The target is the FHA domain-containing protein from Cyanobacteriota: MKKSAGNVISDNVLSLPWDALFNNVENDFDVANTVADSILKAKDRCQITPFYVQAVIANSSVFLVSNTGSSETLHLTHAGTCWLLGKSGTCALPVADSTVDPCHAVIRCTPESGFFIADVGSQAGTRLNRRRLVPQKRQALRDGDMIELGELVLEFFVDNFDRVKDPLDACEITYTGYEITYTGMETYPGS

The starting design is a 65-residue minibinder: SDWIREQVIELLEVILIKAQKYEKELNREKKIANGKEREKIKQQIKQLRKMMKNNRKKIKDLKAQ

A model of the two together, with the target as the first chain:
């Protein structure tokens, strides 16, 4: 019965992604709790596949959460703007599938334009909503999109806790598509 | 699903540890604050304790599954 071991593990091992939640001056416990609830419920949003990548935007920071790894564990990235997906242990998001390259695809984000995905020249290719991506050419990536890395199918989710939600936009009765989170800004790259 | 629940429990426990440390800081600041500032700190402590209570309840519920 070693209570100190649990505390040491909790403080030291899990602090990196949670530092993004507690970055910036204010103590953001309410936001951190909302993020925790979102992470717990992310798997329930899946419609096609049990696998997902969830983008979390909080306190002017972005990190990703995924369940695509081999150990049935939730993987959380450092806060950043660029994340490599693949089988290699050097990837920000490990993807445990035999058809997935060591370095397969990259997800990026910018404040002005949102999220993008690009295939980095993988053997099996990458599809976005069943359309094969041209290698190394970025494509806009939106909440609810389906991504195929080789034979692995996953869904992409965006949870933004920084924006001020318009009650009409957040209302279930006005929800006409999941992409309305950016409709008022016209910041989508390409069209 | 059980392994996702375990990871979220660990996150909630980290939040509690950090919130408890912040409560101690707020109590120290309350001791030296003047009337108006002191009242704001009391409100912050009240809200923080409510959040911690809710989180303990959530952790208990998640572990009971």
């Amino acid at each position: 019965m070693k209570k100190s071991a649990g505390n040491v593990i909790s403080d030291n091992v899990l602090s990196l992604p949670w530092d993004a939640l507690f970055n910036n001056v204010e103590n953001d416990f309410d936001v951190a709790n909302t993020v925790a609830d979102s992470i717990l419920k992310a798997k329930d949003r899946c419609q096609i596949t049990p696998f997902y990548v969830q983008a979390v935007i909080a306190n002017s920071s972005v990190f990703l959460v995924s369940n695509t790894g081999s150990s049935e564990t939730l993987h959380l990235t450092h806060a950043g703007t660029c994340w490599l997906l693949g089988k290699s242990g050097t990837c920000a998001l490990p993807v445990a599938d035999s058809t997935v390259d060591p370095c397969h695809a990259v997800i990026r984000c910018t404040p002005e334009s949102g999220f993008f995905i690009a295939d980095v020249g993988s053997q099996a290719g990458t599809r976005l909503n069943r359309r094969r991506l041209v290698p190394q050419k970025r494509q806009a990536l939106r909440d609810g999109d389906m991504i195929e890395l080789g034979e692995l199918v996953l869904e992409f989710f965006v949870d933004n806790f920084d924006r001020v939600k318009d009650p009409l936009d957040a209302c279930e009765i006005t929800y006409t598509g999941y992409e309305i989170t950016y409709t008022g800004m016209e910041t989508y790259p390409g069209s | 699903s059980d392994w996702i629940r375990e990871q979220v429990i660990e996150l909630l426990e980290v939040i509690l540890i950090k919130a408890q440390k912040y409560e101690k800081e707020l109590n120290r600041e309350k001791k030296i604050a003047n009337g108006k500032e002191r009242e704001k700190i009391k409100q912050q402590i009240k809200q923080l304790r409510k959040m911690m209570k809710n989180n303990r309840k959530k952790i208990k519920d998640l572990k009971a599954q």

All structures and binding effects here are computed, so however plausible they look, none has been measured.

The starting design is our first template, the best design so far, against which each mutant is judged. Its K58, on helix 2, forms a salt bridge with the target's D37. What is the predicted verdict on K58N: tighter, looser, or the same binding?

Result: Looser. The mutant cannot be placed reliably on the target, so its contacts are unknown. Asparagine is shorter than lysine and uncharged, and losing the charge pair is the likely cost.

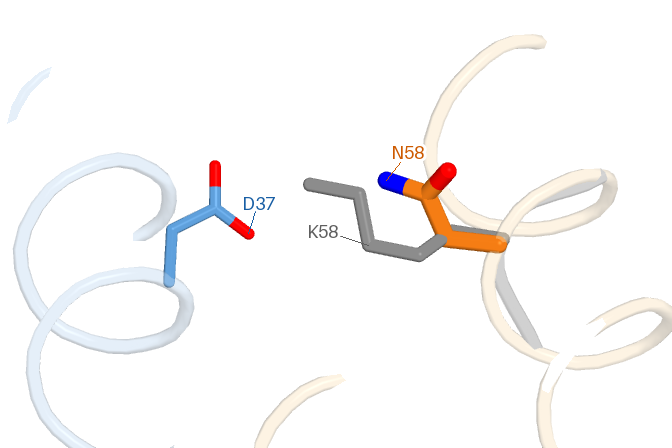
K58N by the target's D37, with the mutant laid onto the earlier pose, the old side chain in gray, the new one in orange and the target in blue. Only one of the repeated predictions is pictured each time, with dashes for its possible hydrogen bonds; a bond that most other predictions lack is treated as absent in the text.

The next mutant pairs K58A, at the same salt bridge, with L62F, where the binder's leucine rests against the target's L40. Relative to the template, would these swaps be expected to raise or lower binding?

Result: Lower it, most likely. Again no dependable pose emerges. Alanine cannot pair with D37 either, which could explain the drop, but the phenylalanine's share is unknown.

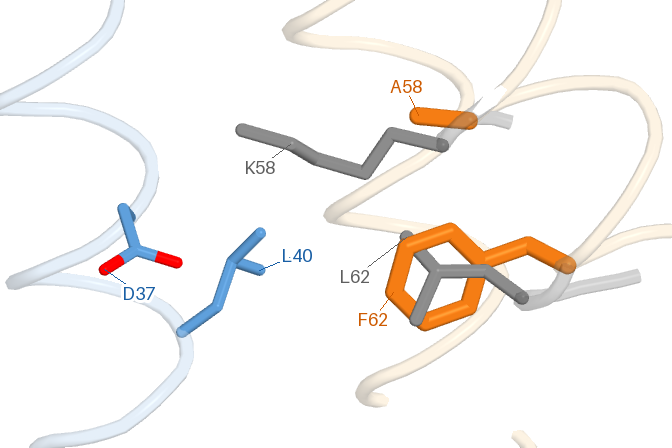
K58A and L62F with the target's D37 and L40.

On helix 1, the binder's small A19 lies against the ring of the target's F29. Is predicted binding worse or better with A19F?

Result: Worse. The binding geometry becomes uncertain. Aromatic rings often pack well together, but the binder's K18, Y22, L48 and M51 already surround F29, and there is probably no room for another ring.

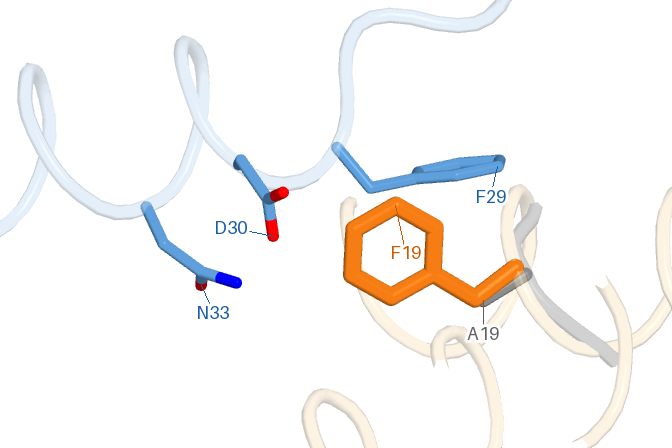
A19F near the target's F29, D30 and N33, with the mutant laid onto the earlier pose.

Also on helix 1, L11 nestles against the target's W18 and A36. Does L11Y make the modelled binding tighter, looser, or the same?

Result: Looser. This mutant also lacks a trustworthy pose. Tyrosine brings extra bulk and a polar hydroxyl to a greasy spot, and either could spoil a fit that suits leucine.

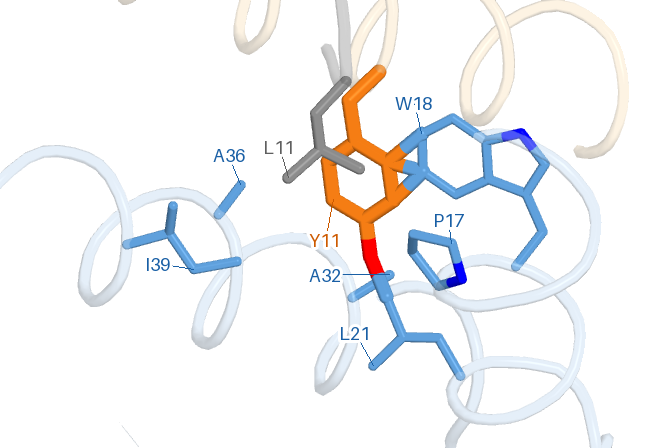
L11Y among the target's W18, L21, A32, A36 and I39.

One turn along, the binder's I15 touches the target's F22 and A32. Would I15L be expected to raise or lower binding?

Result: Neither; it would likely leave binding about unchanged, and the template stays. The binder shifts its pose, but leucine reaches the same partners. Matching size and hydrophobicity seem to matter more here than where the side chain branches.

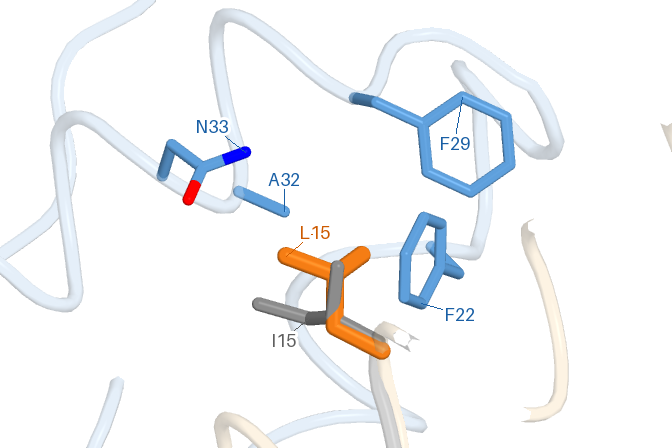
I15L with the target's F22, F29, A32 and N33, the old binder laid onto the new pose.

Near the start of helix 1, I4 contacts the target's K43 and L74, while the binder's E10 leans on the target's L14. Is computed binding worse or better with I4W and E10D together?

Result: Better, and this mutant becomes the template. W4 lies against the target's L40 and K43, while the shorter D10 only grazes the target's L14 and W18. A broad indole ring could cover more of the leucine and the lysine's hydrocarbon stem, but the swaps came together, so neither can claim the gain.

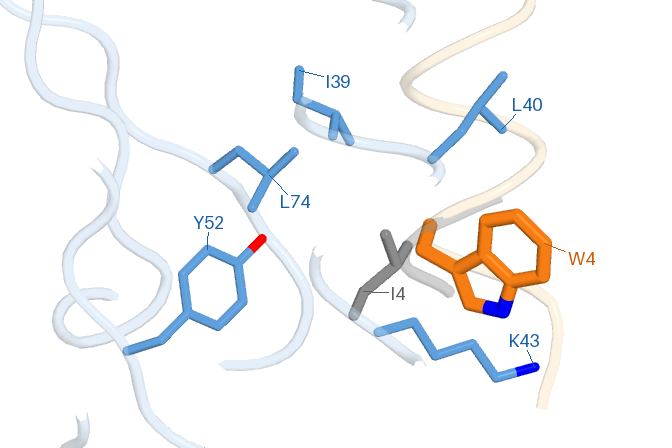
I4W with the target's I39, L40, K43, Y52 and L74.

Next door, the binder's W3 sits against a target loop, touching E72, T73 and L74. What is the predicted verdict on W3Y: tighter, looser, or the same?

Result: Tighter, so Y3 joins the template. Tyrosine keeps those loop contacts and adds a hydrogen bond to the target's N67, and the binder's W4 now reaches L74 too. This partly polar edge of the site appears to suit a ring that can both pack and offer a hydroxyl.

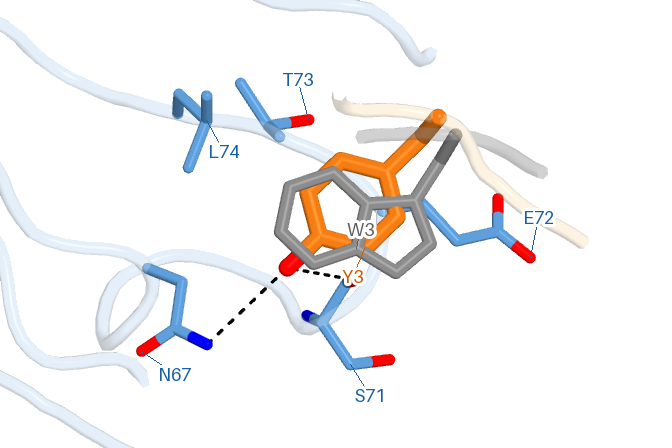
W3Y beside the target's N67, S71, E72, T73 and L74.

Back on helix 2, N55 makes a hydrogen bond with the target's N33. Relative to the new template, would N55S be expected to raise or lower binding?

Result: Lower it, most likely, and by a lot. No convincing arrangement of the complex is found. Serine can form hydrogen bonds too, but it is probably too short to replace the asparagine's amide.

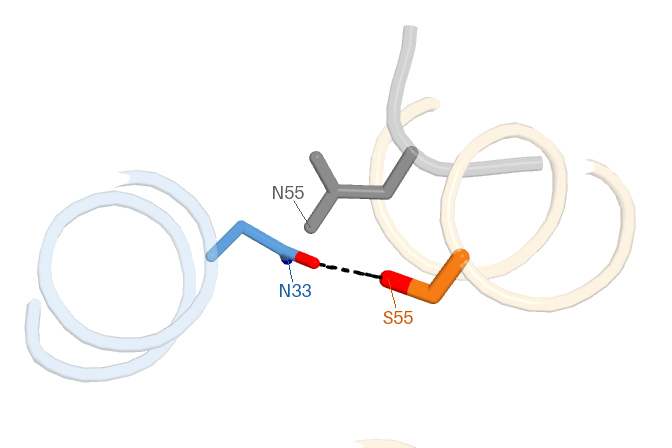
N55S opposite the target's N33.

The binder's L12, on helix 1, just brushes the target's N33 and A36, and L62, on helix 2, still rests on the target's L40. Is predicted binding worse or better with L12V plus L62T?

Result: Much worse. V12 has no lasting contact with the target, and T62 hardly reaches L40. The pose shifts, and the binder's Y3 loses touch with the target's L74. Both swaps shorten a leucine, so thinner hydrophobic packing is a plausible cause, though we cannot say which matters more.

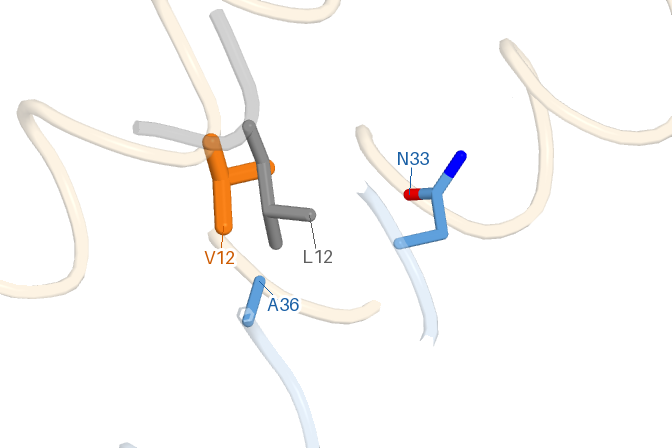
L12V near the target's N33 and A36.

On helix 1, Q7 lies against the target's L74 and forms a hydrogen bond to its backbone. Does Q7A make the modelled binding tighter, looser, or the same?

Result: Tighter, and A7 is carried forward. The hydrogen bond is gone, but alanine sits against the target's V13, and the binder's I15 picks up the target's F29. A small, helix-friendly residue may let helix 1 settle more snugly. A hydrogen bond is not always worth keeping, since its polar groups must give up water to make it.

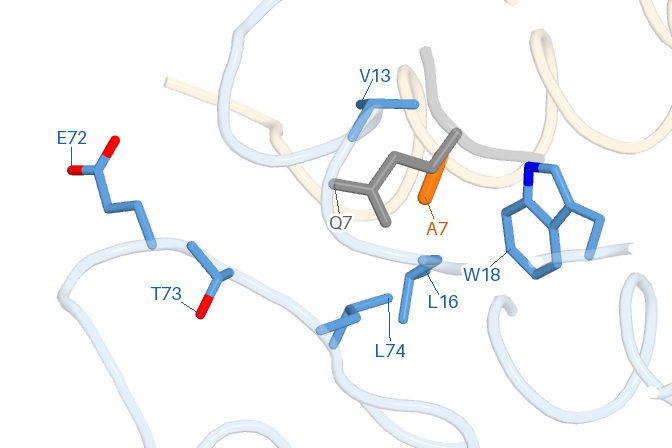
Q7A with the target's V13, L16, W18, E72, T73 and L74.

Further along helix 1, Q20 has no consistent contact with the target. Would Q20K be expected to raise or lower binding?

Result: Neither; it would likely make little difference, and the template keeps Q20. The lysine finds no partner, as you might expect away from the interface. The binder's distant W4 gains contacts with the target's I39 and Y52, with no evident benefit.

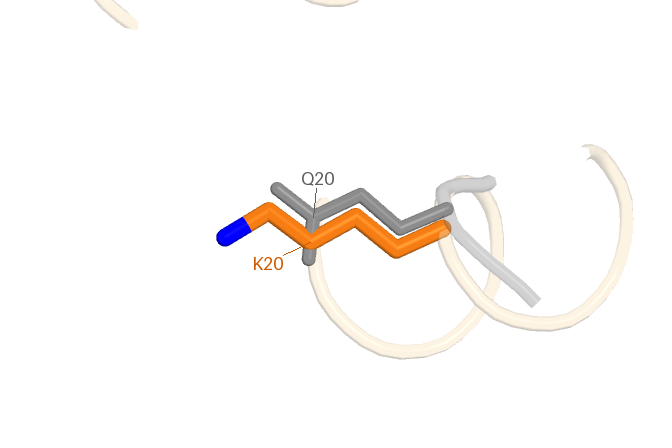
Q20K, with no target residue near enough to draw.

The binder's E6, on helix 1, only skims the target's S10. Is computed binding worse or better with E6D?

Result: Neither; about unchanged, so the swap is not kept. Aspartate preserves the charge and drops a contact that was probably too faint to matter. Elsewhere the binder's D2 forms a salt bridge with the target's K43, and W4 again reaches the target's I39 and Y52, yet these add up to no clear gain.

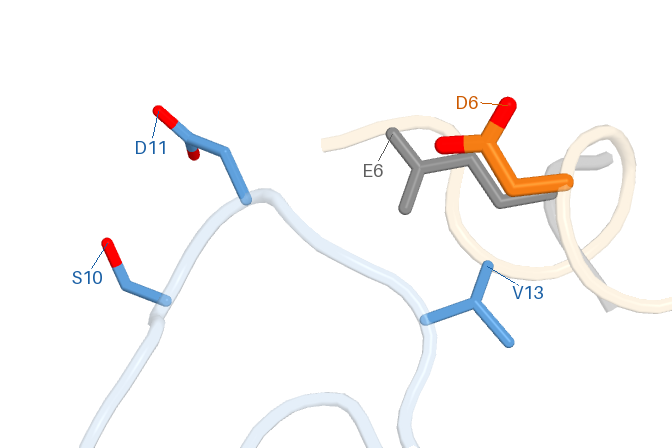
E6D near the target's S10, D11 and V13.

The binder's V14 touches the target's F22, and the binder's Y22, later in helix 1, lies against the target's N27 and F29. What is the predicted verdict on V14R with Y22N: tighter, looser, or the same?

Result: Looser. R14 leaves F22, lies along the target's L16 and W18, and forms a hydrogen bond to the L16 backbone. N22 keeps F29 but loses N27. The binder's W4 and A7 also pick up the target's Y52 and L74, respectively. The new contacts apparently fail to make up for reduced packing around the target's phenylalanines, though neither swap can be blamed alone.

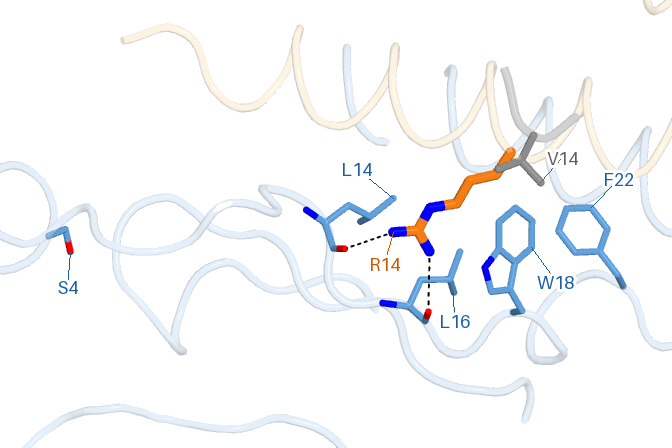
V14R with the target's S4, L14, L16, W18 and F22.

On helix 2, D61 has no stable partner on the target. Would D61S be expected to raise or lower binding?

Result: Neither; binding would likely stay about the same, as does the template. Serine makes no regular contact either, so this charge seems dispensable. The binder's W4 once more touches the target's Y52, to no apparent effect.

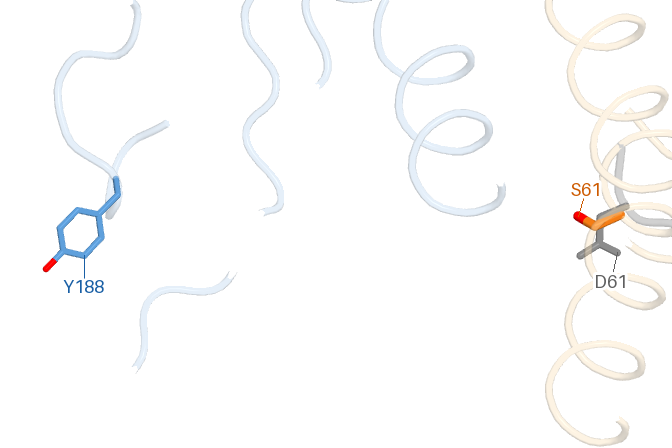
D61S with the target's Y188.

Return to the binder's V14 and its contact with the target's F22. Is predicted binding worse or better with V14T alone?

Result: Neither; essentially unchanged, and valine stays. Threonine has nearly the same shape and still touches F22, which suggests that this position tolerates some polarity as long as the fit is preserved.

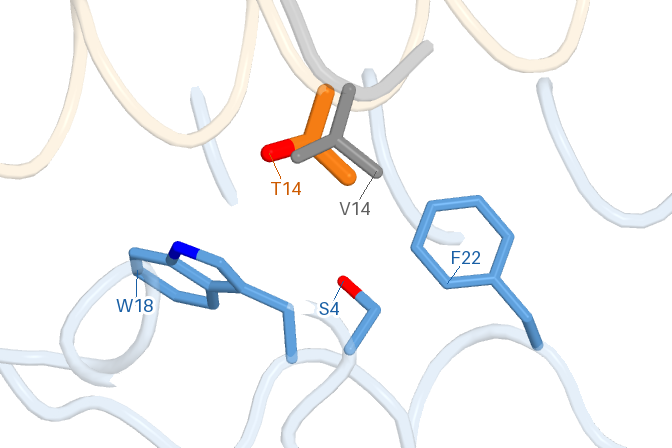
V14T with the target's S4, W18 and F22.

The best design overall carries W3Y, I4W, Q7A and E10D, and is predicted to bind far better than the start, with a confidently modelled interface: SDYWREAVIDLLEVILIKAQKYEKELNREKKIANGKEREKIKQQIKQLRKMMKNNRKKIKDLKAQ

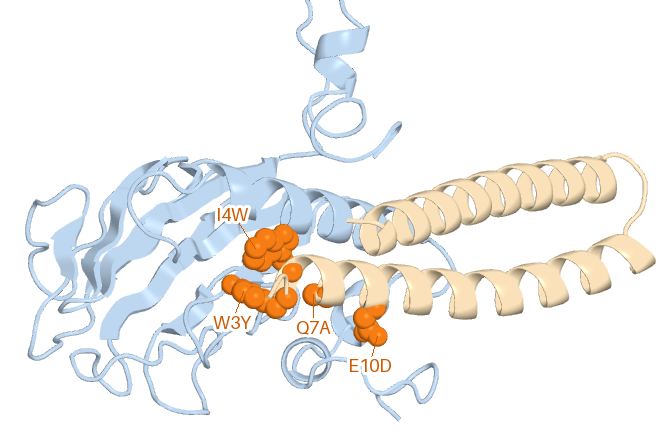
The final complex, with the target in pale blue, the binder in pale orange and the side chains that differ from the start as orange spheres.

So what does this target want? The predictions favor a closely fitted hydrophobic stripe along the binder's helix 1: V8 against the target's I39 and L40, L11 against W18, L21, A32 and A36, and I15 against F29, A32 and N33. Leucine also serves at binder position 15, and valine or threonine at 14. The binder's K18, A19, Y22, L48 and M51 gather around the target's F29. Large rings are best avoided at binder positions 11 and 19.

At the start of helix 1, the predictions favor tyrosine at position 3, packing on the target's loop and bonding to N67, and a small alanine at 7 against the target's V13. W4 and D10 are favored as a pair: in the final model, W4 lies on the target's K43, and D10 touches V13 and forms a hydrogen bond with W18.

On helix 2, they favor polar side chains with the right reach and charge: N55 for the target's N33, and K58 for its D37. Avoid shortening either. Keeping the leucines at binder positions 12 and 62 and the tyrosine at 22 is the safer choice, though each was changed only alongside another swap. Binder positions 6, 20 and 61, with little or no target contact, tolerate the swaps tried but offer no predicted gain.